Q: The target is 2-iminobutanoate/2-iminopropanoate deaminase from Buchnera aphidicola.

Target sequence: MKNIKSSNKEIKIYGPYAPYIKSGNLLYISGQIPIDNKNKFIPKNISEQTCLSLKNIKNILNINNLCMKHIIKTTIFTTKLEQLKEINLSYSNFFKKYTNLYPTRSCVGVLNLPKNVLIEIEVIASYK

Starting minibinder: HRGVLVVTFEDEGMPIVIVIPLAEAGSPQGIENTRSFLRAAERHDSPEARDAARRLRALLEELS

A: All structures and binding outcomes here are computed, not measured.

Q: Is the first trial, binder swaps p.Ala25Leu and p.Arg43Lys, positive, negative or null for affinity?

A: Strongly negative, by prediction. In the binder's first helix, Arg43 rests against target Glu82 and hydrogen-bonds to its backbone, while loop residue Ala25 grazes target Leu111. The variant has no reliable bound structure. Lysine may miss that bond, or leucine may crowd the loop. The start remains the template, the best design so far.

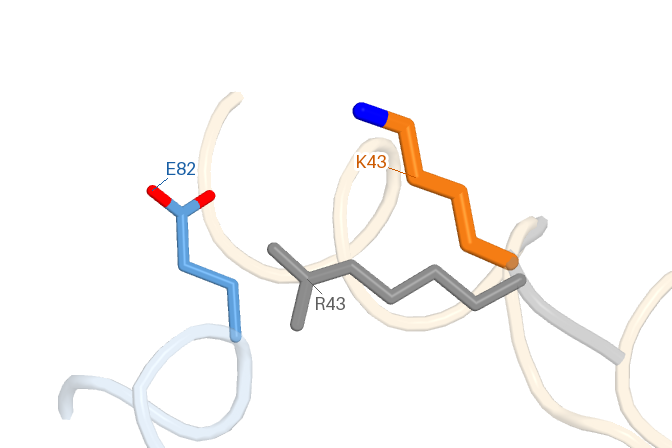
Binder swap p.Arg43Lys overlaid on the template's pose by target Glu82, with the old side chain gray, the new orange and the target blue. Only one of the repeated predictions is pictured each time, with dashes for its possible hydrogen bonds; only those that persist from model to model count as bonds in the text.

Q: Sort p.Ile18Trp with p.Ile20Trp: stronger binder, weaker binder or no change?

A: A far weaker predicted binder. These second-strand isoleucines lie against target Leu81 and Leu111, respectively. With tryptophans, placement becomes uncertain, perhaps because the rings are too bulky despite being hydrophobic.

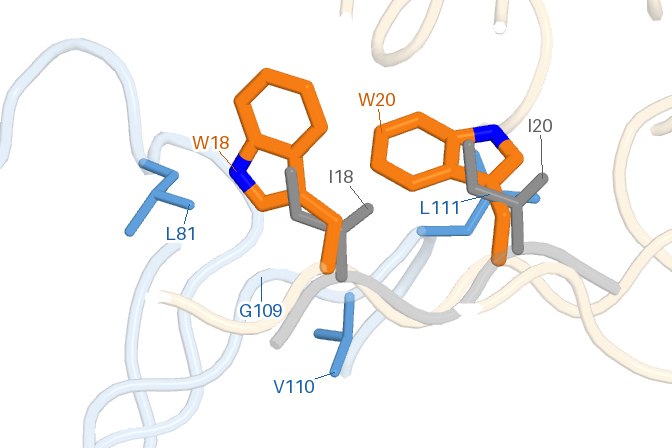
Swaps p.Ile18Trp and p.Ile20Trp, with target Leu81 and Leu111.

Q: Does p.Phe9Thr with p.Arg43Tyr affect binding?

A: It seems to: predicted binding weakens sharply, leaving no convincing complex. Tyrosine may not reproduce arginine's bond to target Glu82. Binder Phe9, in the first strand, only brushes target Leu81, but its ring could support the fold.

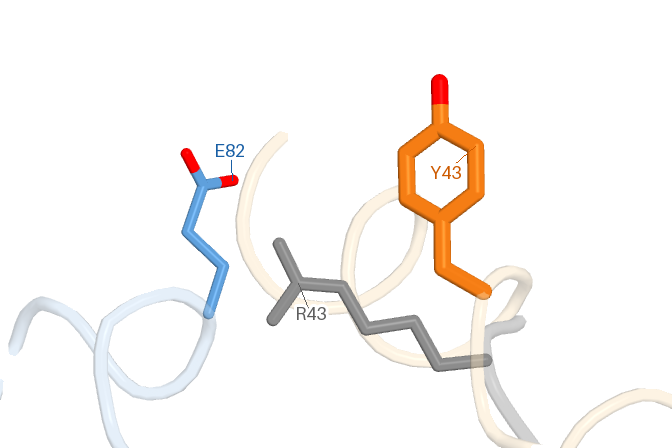
Overlay of p.Arg43Tyr, with target Glu82.

Q: I only have budget for improvements. Does p.Phe37Asn with p.Ala40Lys qualify?

A: It doesn't; predicted binding falls steeply. From the binder's first helix, Phe37 nestles among target Thr79, Leu81, Gly109, Val110 and Leu111, and binder Ala40 also meets that Leu81. Polar replacements probably suit this greasy patch poorly, and no clear docking emerges.

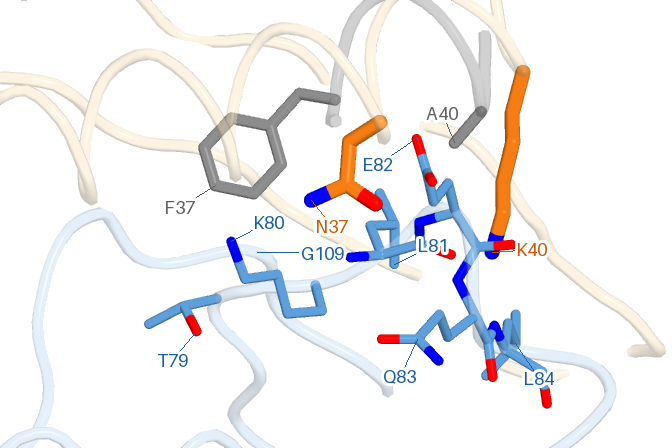
Overlay of p.Phe37Asn and p.Ala40Lys, with target Thr79, Leu81 and Gly109.

Q: Would p.Ile16Asn with p.Ser36Arg make a stronger or weaker candidate?

A: Much weaker, the predictions suggest, with no dependable pose. Binder Ile16 covers target Leu81 from the second strand, and binder Ser36 hydrogen-bonds from the helix to the backbone of target Leu81 and Glu82. Asparagine sacrifices hydrophobic surface, and arginine may not fit where serine does.

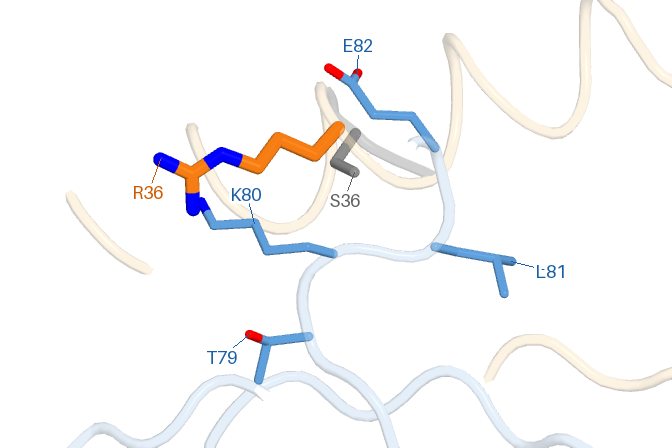
Overlay of p.Ser36Arg, with target Lys80, Leu81 and Glu82.

Q: Is binding lost with p.Val7Leu and p.Ile20Val?

A: No, it is predicted to improve, and this becomes the template. Binder Val20 keeps isoleucine's contact with target Leu111, while first-strand position 7 makes no lasting target contact either way. Elsewhere, binder Met14 gains packing against target Ser106, and binder Pro15 a backbone hydrogen bond with target Cys107. The strand may sit better, though neither swap can be credited alone.

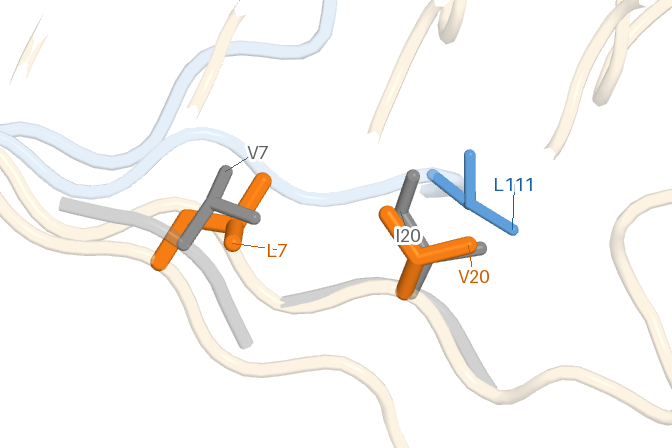
Swaps p.Ile20Val and p.Val7Leu, with target Leu111.

Q: Rate p.Val17Phe with p.Phe37Tyr: positive, negative or null?

A: Very negative for predicted affinity, and the new contacts are unclear. Binder Val17 pairs its backbone with target Cys107 and Gly109 and leans on target Val108. A ring there could disturb strand pairing, while tyrosine may push a hydroxyl into the patch around target Leu81.

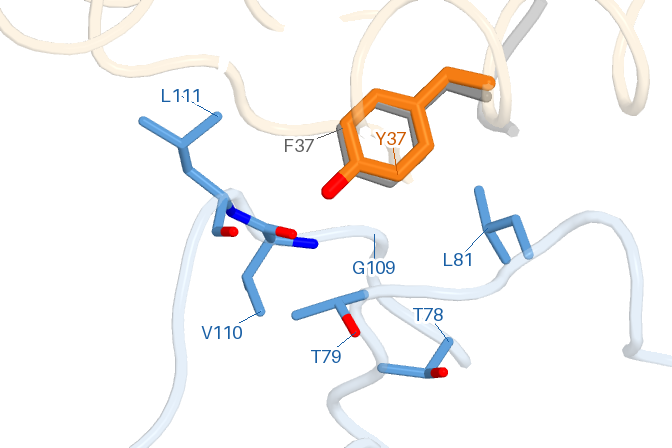
Swap p.Phe37Tyr, with target Thr79, Leu81 and Leu111.

Q: Which bin takes p.Ile16Gln with p.Phe37Val: stronger, weaker or unchanged?

A: Far weaker, as modelled, without a settled pose. Both original side chains touch target Leu81. Glutamine is polar, and valine is probably too small to fill the ring's space.

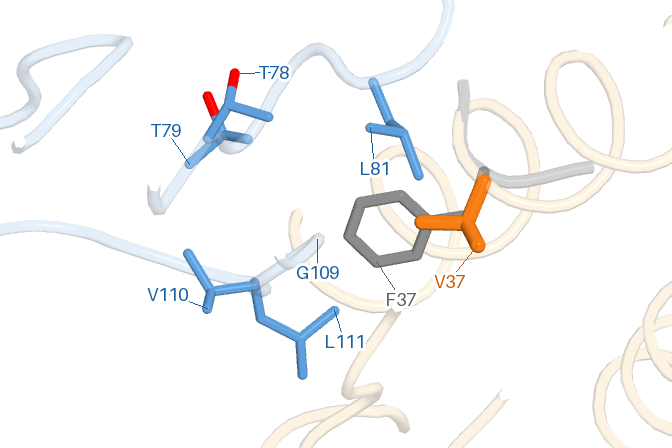
Swap p.Phe37Val, with target Thr79, Leu81 and Leu111.

Q: Tell me whether p.Thr8Ser with p.Arg43Lys affects binding.

A: Apparently so: computed binding drops heavily, and placement is unreliable. Binder Thr8, in the first strand, has no persistent target contact. Both trials with Lys43 fare badly, suggesting that arginine's bond to the target Glu82 backbone matters, though neither isolates it.

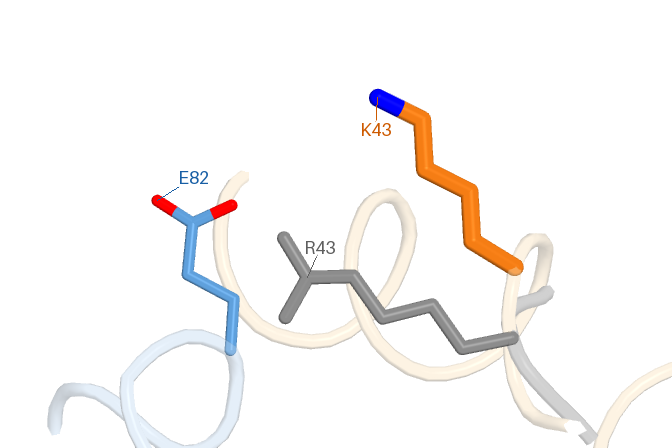
Overlay of p.Arg43Lys, with target Glu82.

Q: Does p.Met14Glu with p.Phe37Met earn a place in my budget?

A: It doesn't; expected binding plunges, with no credible complex. Binder Met14 lies along target strand residues Arg105, Ser106 and Cys107. Glutamate might lose that packing despite the nearby positive charge, and flexible methionine may poorly replace the binder's flat Phe37 ring.

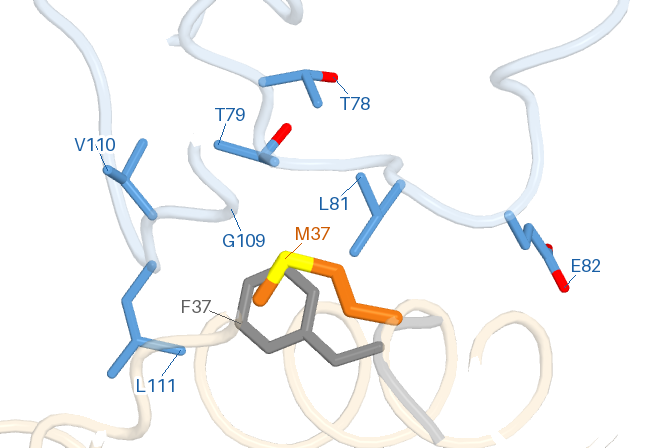
Overlay of p.Phe37Met, with target Thr79, Leu81 and Leu111.

Q: Is p.Glu10Arg with p.Val19Thr a stronger or weaker candidate?

A: Stronger, by prediction, and it becomes the template. Binder Thr19 keeps valine's backbone pairing with target Gly109 and adds a side-chain hydrogen bond to that backbone. First-strand position 10 has no stable target contact before or after, but its charge reversal could also contribute.

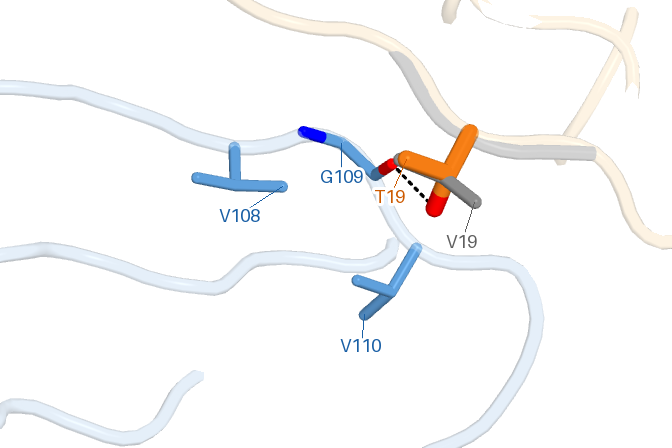
Swap p.Val19Thr, with target Val108, Gly109 and Val110.

Q: Is binding lost with p.Pro15Ala and p.Arg39Ile?

A: Yes, predicted binding declines greatly, leaving the pose uncertain. The binder's helical Arg39 forms a salt bridge with target Glu82, which isoleucine cannot make. Binder Pro15 bonds through its backbone to target Cys107; alanine could too, but may hold the strand less rigidly.

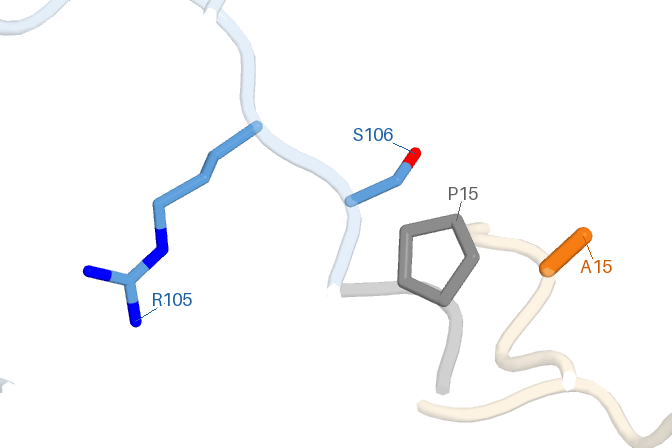
Overlay of p.Pro15Ala, with target Arg105 and Ser106.

Q: How does p.Arg39Lys with p.Ala40Arg rate for affinity?

A: Strongly negative in the predictions, with no trustworthy placement. Lysine keeps the charge facing target Glu82 but shortens the reach. Arginine may be too large and polar for alanine's spot against target Leu81.

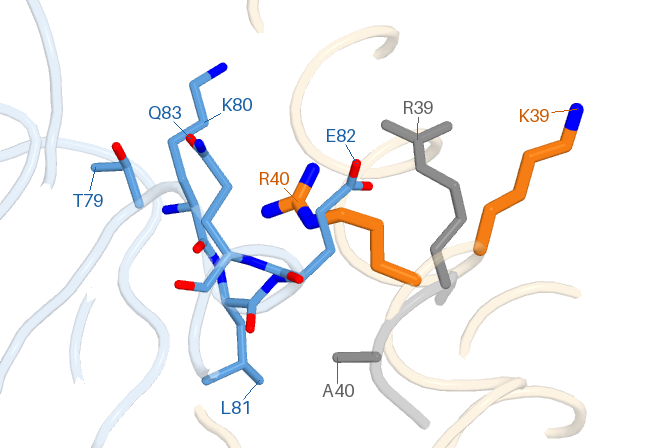
Overlay of p.Ala40Arg and p.Arg39Lys, with target Leu81 and Glu82.

Q: Sort p.Thr19Val with p.Gly30Asn: stronger, weaker or no change?

A: A stronger predicted binder, and the new template. In the binder's first helix, Asn30 packs against target Leu111, which glycine hardly reaches. Restoring binder Val19 removes the extra bond to target Gly109 but keeps the backbone pairing, so that extra bond appears dispensable.

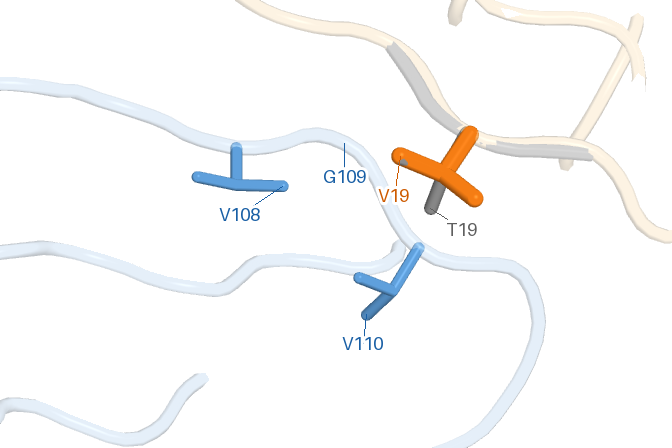
Swap p.Thr19Val, with target Val108, Gly109 and Val110.

Q: Does p.Thr34Ile with p.Glu48Pro alter binding?

A: It seems to: modelled binding weakens drastically, and no firm pose remains. Binder Thr34, in the first helix, skims target Leu111, and binder Glu48 has no regular target contact. Contacts don't explain this, but proline could distort the second helix.

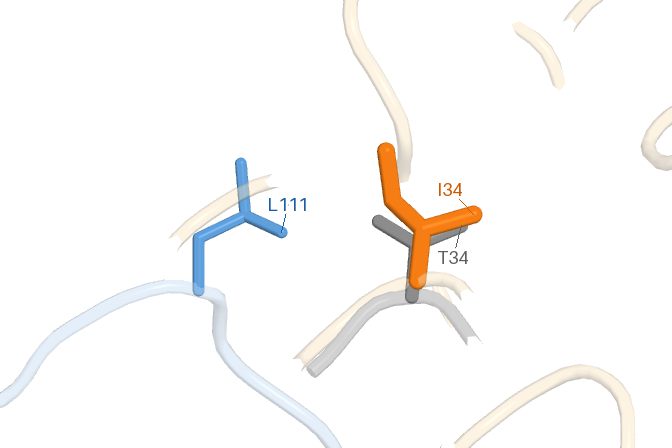
Swap p.Thr34Ile, with target Leu111.

Q: Does p.Gln29Arg with p.Thr34Ile qualify for my budget?

A: It doesn't; predicted binding is about flat, so the template stays. Binder Gln29 just grazes target Asn112 and Asn116, whereas arginine touches and hydrogen-bonds to the latter. Binder Ile34 now packs against target Leu111. These contacts bring no net gain, but tolerance of Ile34 points to proline as the previous trial's problem.

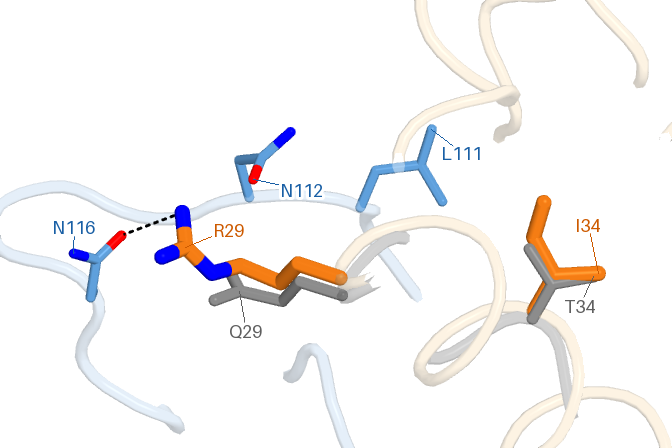
Swaps p.Gln29Arg and p.Thr34Ile, with target Leu111, Asn112 and Asn116.

Q: Would p.Glu24Leu with p.Arg43Asp be stronger or weaker?

A: Far weaker, as computed, with no clear bound arrangement. Binder loop residue Glu24 scarcely meets target Leu111 and Asn112. Aspartate is the likelier cause: short and negative, it could lose arginine's backbone bond and repel target Glu82.

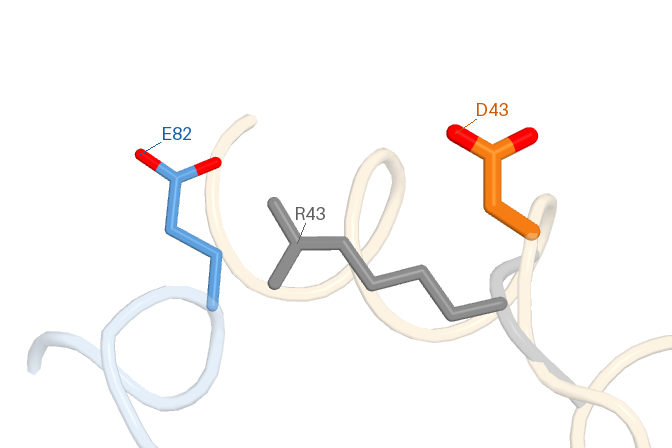
Overlay of p.Arg43Asp, with target Glu82.

Q: Is binding lost with p.Thr34Ile and p.His44Val?

A: No, it is predicted to be roughly preserved, and the template stays. Binder Ile34 again makes fuller contact with target Leu111 without evident benefit. Loop position 44 has no consistent target contact with either side chain.

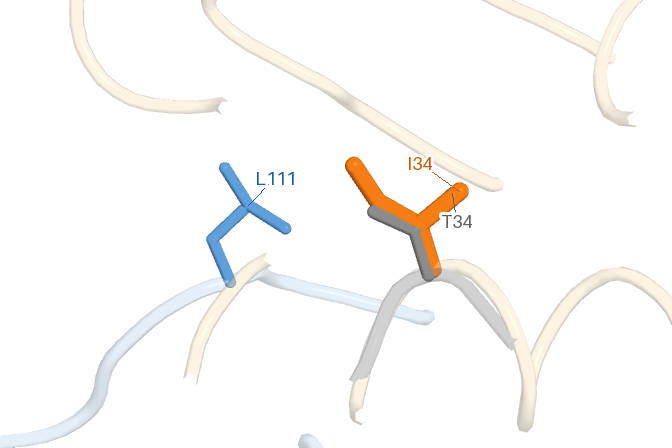
Swap p.Thr34Ile, with target Leu111.

Q: Which design is best overall?

A: The one carrying p.Val7Leu, p.Glu10Arg, p.Ile20Val and p.Gly30Asn, predicted to bind far better than the start, with a confidently modelled interface.

Its sequence: HRGVLVLTFRDEGMPIVIVVPLAEAGSPQNIENTRSFLRAAERHDSPEARDAARRLRALLEELS

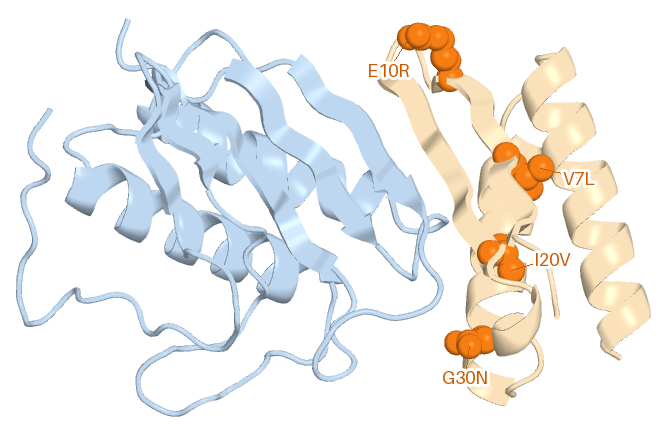
The final complex, with the target pale blue, the binder pale orange and side chains that differ from the start as orange spheres.

Q: What does this target want from a binder?

A: The predictions favor a strand whose backbone, at binder positions 15, 17 and 19, pairs with target Cys107 and Gly109, with binder Met14 packed alongside. They favor hydrophobic cover for target Leu81 from binder Ile16, Ile18 and small Ala40, and packing against target Leu111 from binder Val20, Pro21 and Asn30. The binder's Phe37 ring spans both leucines.

On the polar side, they favor binder Asn33 bonding to target Lys80 and the Leu111 backbone, and binder Ser36, Arg39 and Arg43 engaging target Glu82.

They disfavor replacing binder Phe37 or either of those arginines, bulky rings at 17, 18 and 20, polar residues at 14 and 16, long charged ones at 36 and 40, and proline at 48. Because the swaps come in pairs, each single-position preference remains an inference.